A shallow patch of methionines, leucine and other mostly uncharged residues offers a binder few charges to pair with, so recognition has to come largely from fitting shapes together and burying nonpolar surface. That is the problem posed by this site on a bacterial M15 family peptidase, where two helical stretches lie beside a short loop. The binder is a 117-residue nanobody. All structures here are computed, and every effect on binding is a prediction, not a measurement.

Target sequence: MPTRSLSDAVKELADAYSMASLAYMMTYPNAPQPFVTCVYRTTEEQLELYAQGRTKPGKILTQLKSGSKHNTKPSRAIDIAFRLAGGGLTWDKKHFINFAEIIKSMNPAVKWGGDWKKFKDYPHFEI

Starting nanobody: QVQLVESGGGLVQAGDSLRLSCAASGRTSSINAMGWFRQAPGKERERVASIILSDGTTDYADSVKGRFTISRDNAKRTLYLQMNTLKPEDTAVYYCAALTYRYSLYWGQGTQVTVSS

Here is the predicted structure of the unmutated complex.
């Protein structure tokens, strides 16, 4: 199973996320809060994810069969969503845009999947 | 840079009031927002209250609404947290935080608030 613990991420990325999450909550106090959905996944899990929308039903979620930055220990990538006050998660693009501005300002080495030209991956942040 | 020093913590009884102060020094003109956070043993640090300095907009965690008030004195560069009707659940180390326009986040050393029943 993919992990959700920041302890599985490269320390520089985990620290950037933690600082950015606090800054986000100060800047956007009424917005849903950042929530980590994935940090580390195995190459086997990556292959299963790649099969979705190709050999298995569902939406295409990744362009990588292998070699994802999620596939190393420690992971070089973190995926997030936003937790609503009443529970549940949202993937509304505006929250990712606002968070990306903050985390990139906290650490310019962090790259955001929403800046990719062809297959945008708004939840994805990597180093 | 920015330095923050908290004061005003202590041991009080349930129902009591305390006022926390946070003195800011250094490049304080760069500060965009300030807030109070708290951390109880074994728990994550949580936002208690925040204020945006440009327009005075405040926000509070649901657990403290109606009991706590954040305020500031721009001339003295001091942030306050008035804590009324304190409960044992408010026991924590309270941290002052400042966020600059360039998203640098600064923390004080914290001040202990202990509320006995």
């Amino acid at each position: 199973m993919p992990t959700r613990s920041l302890s599985d991420a490269v320390k520089e990325l985990a620290d950037a996320y933690s600082m950015a999450s606090l800054a986000y909550m100060m800047t956007y106090p009424n917005a849903p809060q950042p929530f980590v959905t994935c940090v580390y996944r195995t190459t086997e899990e990556q292959l299963e994810l790649y099969a979705q929308g190709r050999t298995k039903p569902g939406k295409i979620l990744t362009q990588l069969k292998s070699g994802s930055k999620h596939n190393t220990k420690p992971s070089r990538a973190i995926d997030i969503a936003f937790r609503l006050a009443g529970g549940g998660l949202t993937w509304d693009k505006k929250h990712f845009i606002n968070f990306a501005e903050i985390i990139k300002s906290m650490n310019p080495a962090v790259k955001w999947g929403g800046d990719w030209k062809k297959f945008k991956d708004y939840p994805h942040f990597e180093i | 840079q920015v330095q923050l020093v908290e004061s005003g913590g202590g041991l009080v009884q349930a129902g009591d009031s305390l006022r926390l102060s946070c003195a800011a020094s250094g490049r304080t003109s760069s500060i965009n927002a300030m807030g109070w956070f708290r951390q109880a043993p074994g728990k994550e640090r949580e936002r208690v209250a925040s204020i945006i300095l440009s327009d005075g907009t405040t926000d509070y965690a649901d657990s403290v609404k109606g009991r706590f008030t954040i305020s500031r004195d721009n001339a003295k560069r001091t942030l306050y947290l008035q804590m009324n009707t304190l409960k044992p659940e408010d026991t924590a180390v309270y941290y002052c935080a400042a966020l600059t326009y360039r998203y640098s986040l600064y923390w004080g050393q914290g001040t202990q608030v202990t509320v006995s029943s």

Residues are numbered sequentially along each chain, not by an antibody scheme. Every mutation is in the nanobody and is made on the template, the best design so far.

## Round 1: D59I

D59, in CDR2, rests against P29 in the target's loop. Does D59I enhance binding?

Prediction: Yes, it enhances binding, and the variant becomes the template. I59 keeps the proline contact, and the nanobody's framework residue F37 now reaches target M25. A nonpolar side chain may suit the proline ring in this setting.

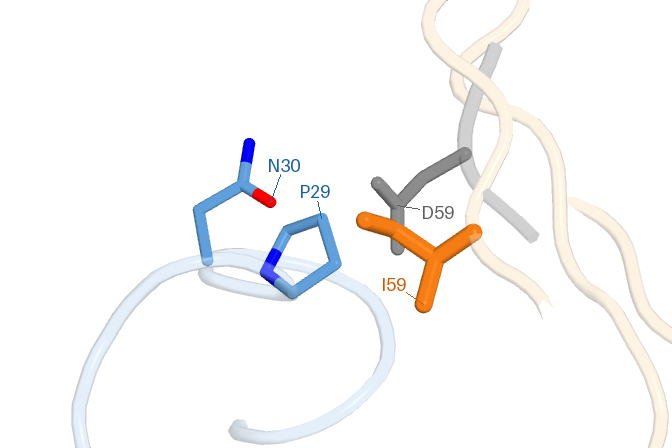
D59I beside target P29 and N30, with the old side chain gray, the new one orange and target residues blue. In every panel, a dashed line is a polar contact in that particular model; only those that persist from model to model count as bonds in the text.

## Round 2: A98W, L99Y, Y103R

In CDR3, A98 grazes target M26, L99 meets target A23 and M26, and Y103 lies against target I102 and S105. Is it true that A98W, L99Y and Y103R together would impair recognition?

Prediction: True, severely. No reliable binding arrangement emerges. Added bulk or the new charge could be responsible, but their effects cannot be separated.

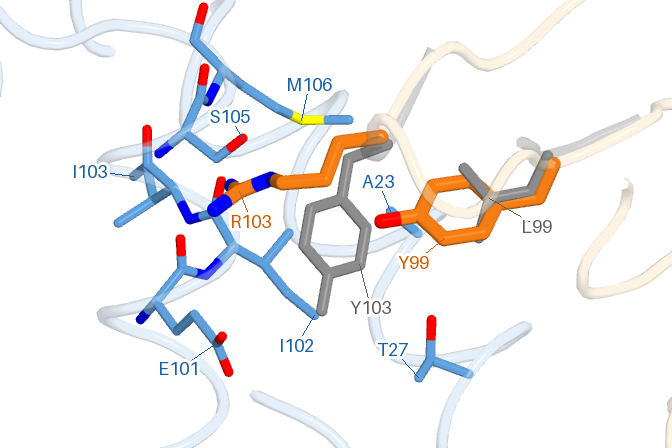
Y103R and L99Y overlaid on the earlier design's pose, near target A23, T27, I102 and S105.

## Round 3: L105F

L105, in CDR3, touches L22 on a target helix. If L105F were made, would binding suffer?

Prediction: Yes, greatly, and the nanobody can no longer be placed with confidence. Both side chains are hydrophobic, so shape is a likelier cause than polarity.

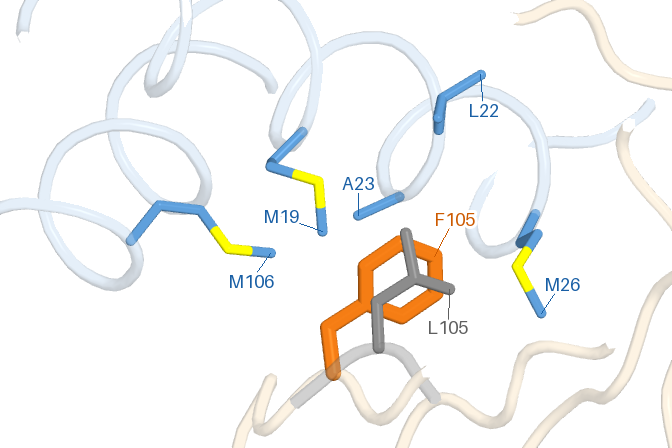
L105F among target M19, L22, A23, M26 and M106.

## Round 4: G35Q

G35, in CDR1, makes only glancing contact with target M26. Weaker or stronger: the nanobody with G35Q?

Prediction: Much weaker, with no dependable complex. Glycine may leave room for the methionine that a glutamine would take away.

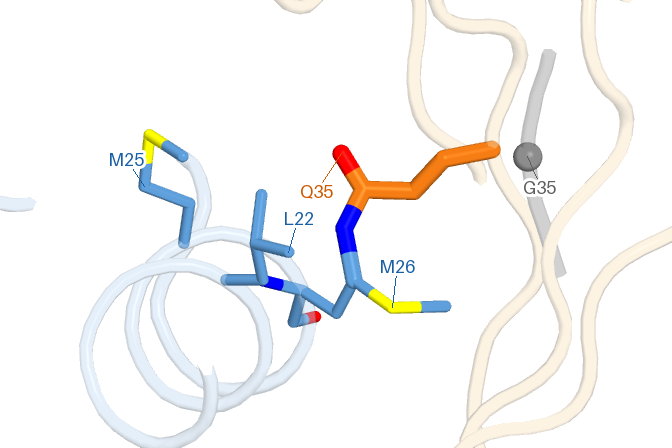
G35Q near target L22, M25 and M26.

## Round 5: L105I

L105I moves the branch point of the side chain that meets target L22. Does this variant enhance binding?

Prediction: No, it reduces binding. I105 touches target L22 and A23, and nanobody L99 picks up target T27. These added contacts do not explain the decline.

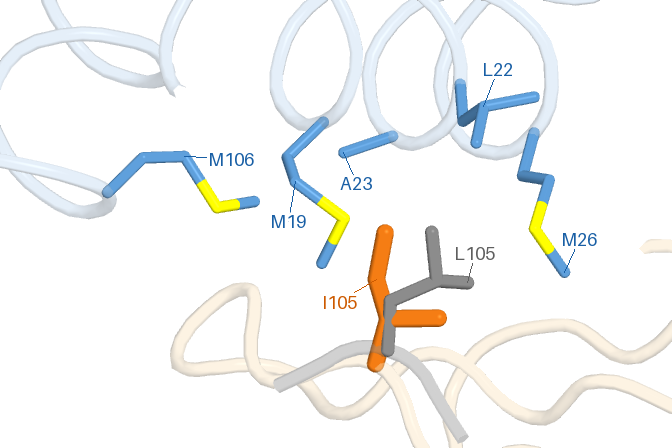
L105I with target L22, A23 and their neighbors.

## Round 6: N32R, A33S, L105W

In CDR1, N32 has no lasting target contact and A33 sits against target M26, while L105 in CDR3 meets target L22. Is it true that N32R, A33S and L105W would impair recognition?

Prediction: Not true; recognition improves, and all three enter the template. W105 spreads across target M19, L22, A23, M26 and M106 and hydrogen-bonds to the M19 backbone. R32 brushes target T27, and S33 only skims target M26. Nanobody S50 gains contact with that methionine as L99 loses it, and F37 leaves target M25.

The broad indole, with an NH that phenylalanine lacks, plausibly helps by bridging both helical stretches, though this round cannot credit any one mutation.

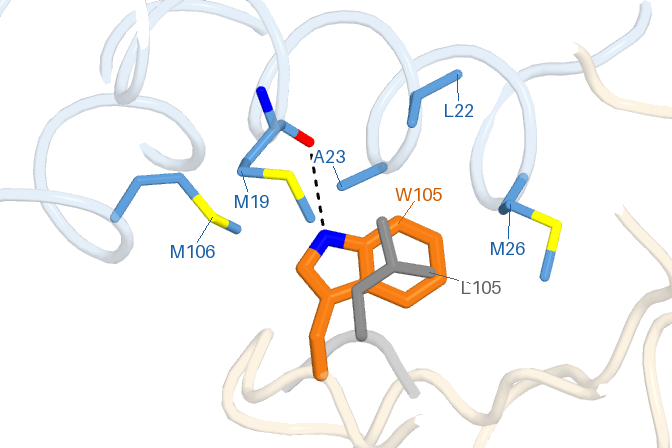
L105W amid target M19, L22, A23, M26 and M106.

## Round 7: S33G, I52L, Y103F

S33 skims target M26, I52 in CDR2 meets target P29, and Y103 now lies along target T27, E101, I102 and S105. If S33G, I52L and Y103F were made, would binding suffer?

Prediction: Yes, badly, leaving no trustworthy placement. The mutations look mild, removing two hydroxyls and shifting a branch, and this round alone cannot say which matters.

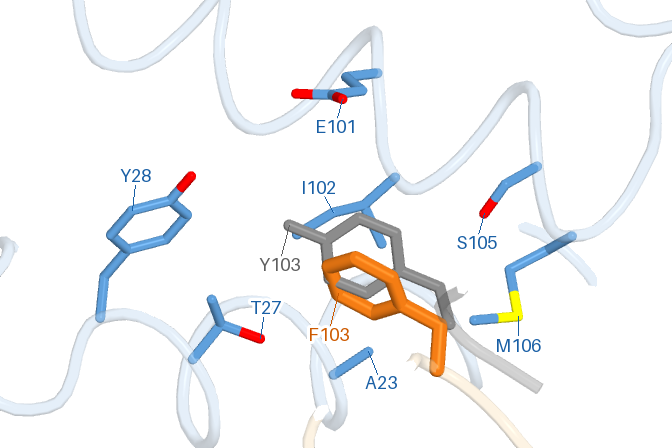
Y103F near target T27, E101, I102 and S105.

## Round 8: Y103V

Y103 spans from target T27 to the helix carrying target E101, I102 and S105. Weaker or stronger: the nanobody with Y103V?

Prediction: Far weaker, without a convincing complex. Valine is probably too short to cover the surface that the tyrosine reaches.

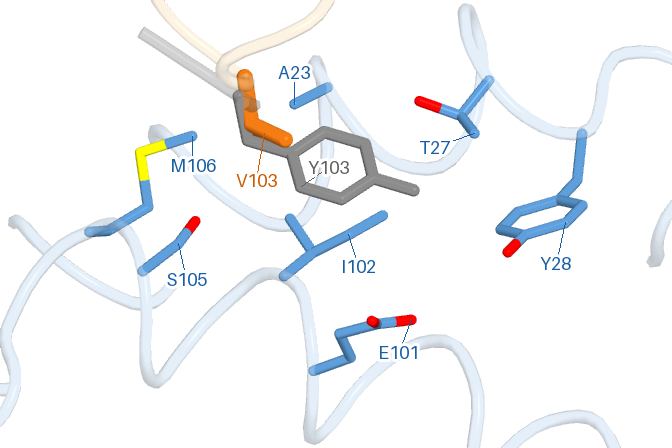
Y103V facing target T27, E101, I102 and S105.

## Round 9: S33F, G35I, Y103K

S33 and G35 both lightly touch target M26, and Y103 covers the patch around target I102. Does combining S33F, G35I and Y103K enhance binding?

Prediction: No, it sharply reduces binding, and no clear arrangement is found. Crowding near the methionine and loss of the tyrosine ring are both plausible causes.

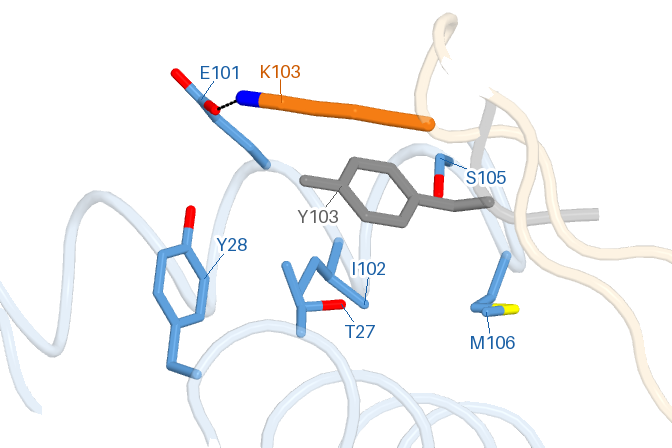
Y103K beside target T27, E101, I102 and S105.

## Round 10: S33G

S33G removes the small side chain at the edge of target M26. Is it true that this would impair recognition?

Prediction: True, and by a wide margin, with no reliable placement. So slight a contact hardly explains this; glycine may make CDR1 too flexible. This mutation alone could account for round 7.

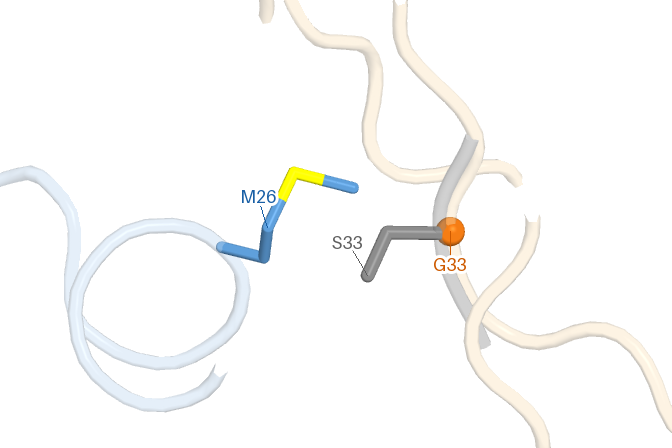
S33G superimposed on the earlier design's pose, next to target M26.

## Round 11: R32T, I52T, W105K

R32 brushes target T27, I52 meets target P29, and W105 covers the target's nonpolar patch around M19. If R32T, I52T and W105K were made, would binding suffer?

Prediction: Yes, heavily, and the complex becomes uncertain. Putting a charge in place of the indole is a likely cost, although either threonine may contribute.

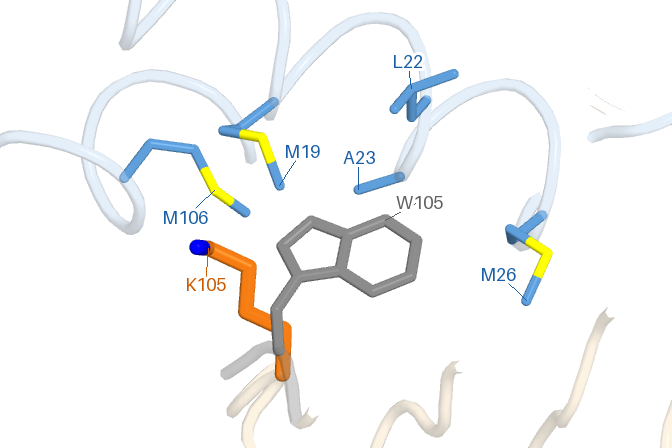
W105K overlaid on the earlier design's pose, among target M19, L22, A23, M26 and M106.

## Round 12: S33A

S33A restores the starting alanine where serine skims target M26. Weaker or stronger?

Prediction: Weaker, even though A33 sits more fully against the methionine. This isolates a benefit of serine in this template, perhaps from a polar interaction that neither alanine nor glycine can supply through a side chain.

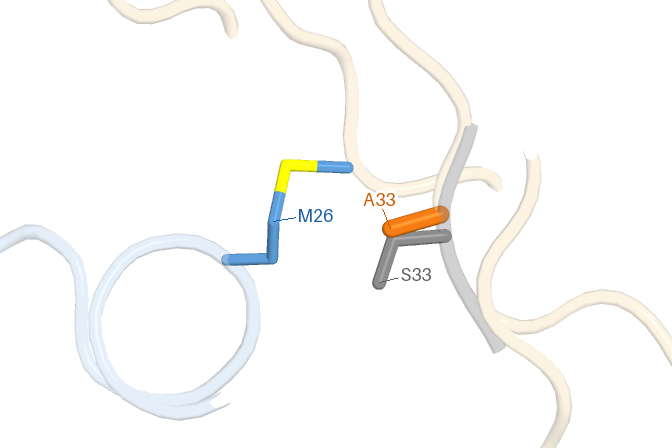
S33A next to target M26.

## Round 13: S50Y

S50, in CDR2, lies against target M26. Does S50Y enhance binding?

Prediction: No, it greatly reduces binding. Y50 touches target M25 and M26 and hydrogen-bonds to the M25 backbone, so the contacts do not explain the loss. Accommodating the ring may strain the fit elsewhere.

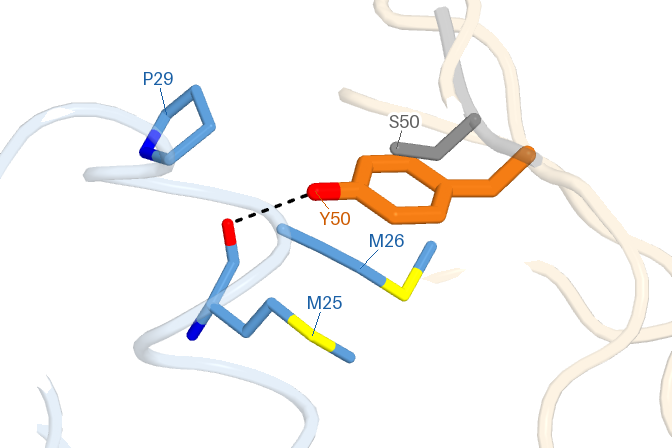
S50Y near target M25, M26 and P29.

## Round 14: R32H, S50A, L99F

R32 brushes target T27, S50 meets target M26, and L99 rests on target A23. Is it true that R32H, S50A and L99F would impair recognition?

Prediction: True, drastically, and no credible complex forms. A larger residue against the helix or the loss of polar interactions could be at fault, but none is tested alone.

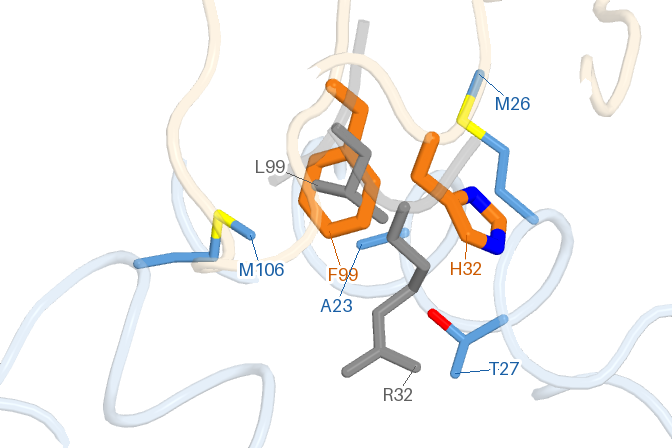
L99F and R32H with target A23, M26, T27 and M106.

## Round 15: M34Y

M34, in CDR1, scarcely reaches target M26. If M34Y were made, would binding suffer?

Prediction: No, it would hold about steady, and the template keeps M34. Y34 makes the same marginal contact, suggesting that this side chain points away from the interface.

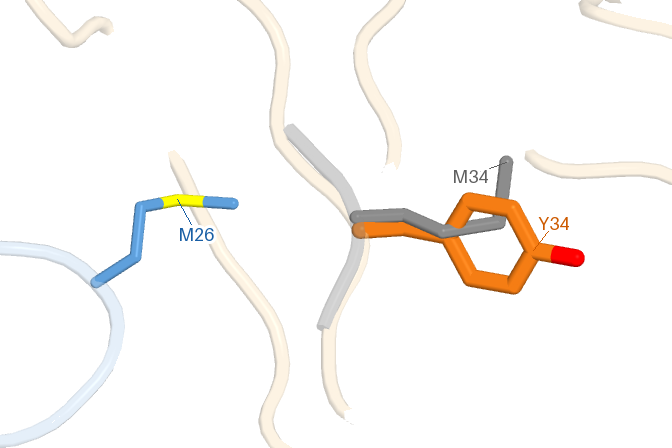
M34Y near target M26.

## Round 16: I59D

I59 rests on target P29, and I59D returns it to the starting aspartate. Weaker or stronger?

Prediction: Stronger, and this variant becomes the template. D59 still meets the proline, so that contact does not explain the reversal of round 1. The preference here may depend on the mutations adopted in round 6.

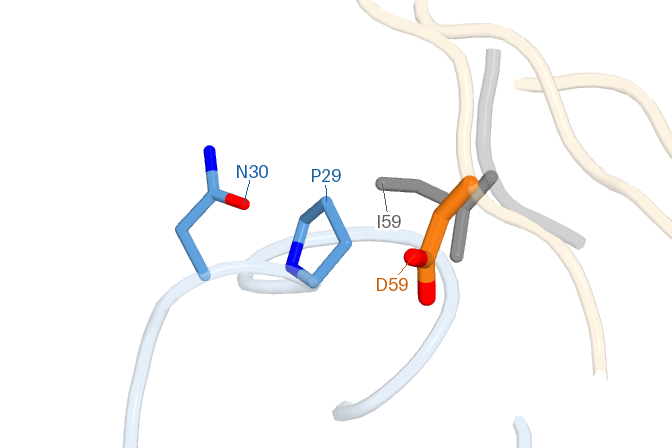
I59D beside target P29 and N30.

## Round 17: S33Y, D59G, W105D

In this template, S33 lies against target M26 and hydrogen-bonds to its backbone. D59 meets target P29, and W105 covers its nonpolar patch without the earlier hydrogen bond. Does combining S33Y, D59G and W105D enhance binding?

Prediction: No, it reduces binding steeply, with no dependable placement. Burying a carboxylate among methionines is probably costly, though the other mutations may share the blame.

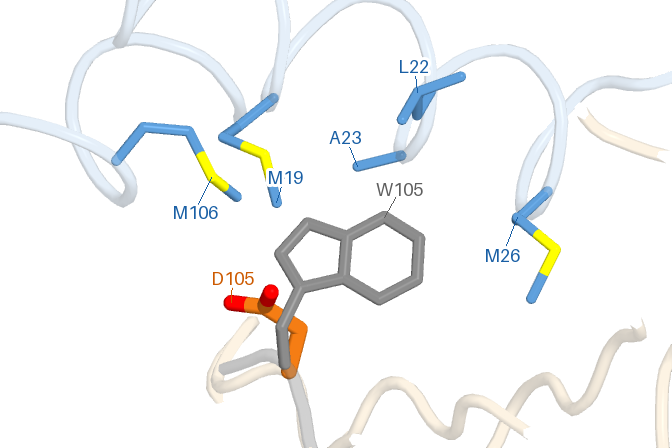
W105D superimposed on the earlier design's pose, among target M19, L22, A23, M26 and M106.

## What the target wants

The best design comes from round 16 and differs from the start by N32R, A33S and L105W. It is predicted to bind far better than the starting nanobody, through a confidently modeled interface.

Final nanobody: QVQLVESGGGLVQAGDSLRLSCAASGRTSSIRSMGWFRQAPGKERERVASIILSDGTTDYADSVKGRFTISRDNAKRTLYLQMNTLKPEDTAVYYCAALTYRYSWYWGQGTQVTVSS

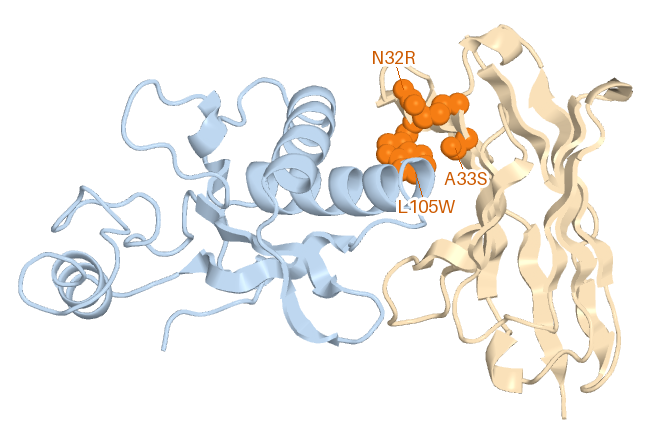
The whole final complex, with the target pale blue, the nanobody pale orange and side chains that differ from the start as orange spheres.

The predictions favor two broad aromatic residues in CDR3: W105 over target M19, L22, A23, M26 and M106, and Y103 along target T27, E101, I102 and S105. Tryptophan's gain is seen only alongside other mutations, and hydrophobicity alone seems insufficient at 105, where phenylalanine and isoleucine both trail leucine. Valine at 103 is disfavored, as is every combination that puts a charge at either position.

Around target M26, the predictions favor small nanobody residues: S33 with its hydrogen bond to the target backbone, G35 and S50. Added bulk at 35 or 50 is best avoided, as is trimming 33 to alanine or glycine.

In the rest of the modeled interface, nanobody L99 meets target A23, R32 meets target T27, and I52 and D59 rest on target P29, with the preference at 59 depending on context. Framework residues F37, R47 and W107 lie along the target helix from M19 to M26. Overall, the predictions favor closely fitted nonpolar surface with room left for target M26, and extra contacts alone are no sign of a better design.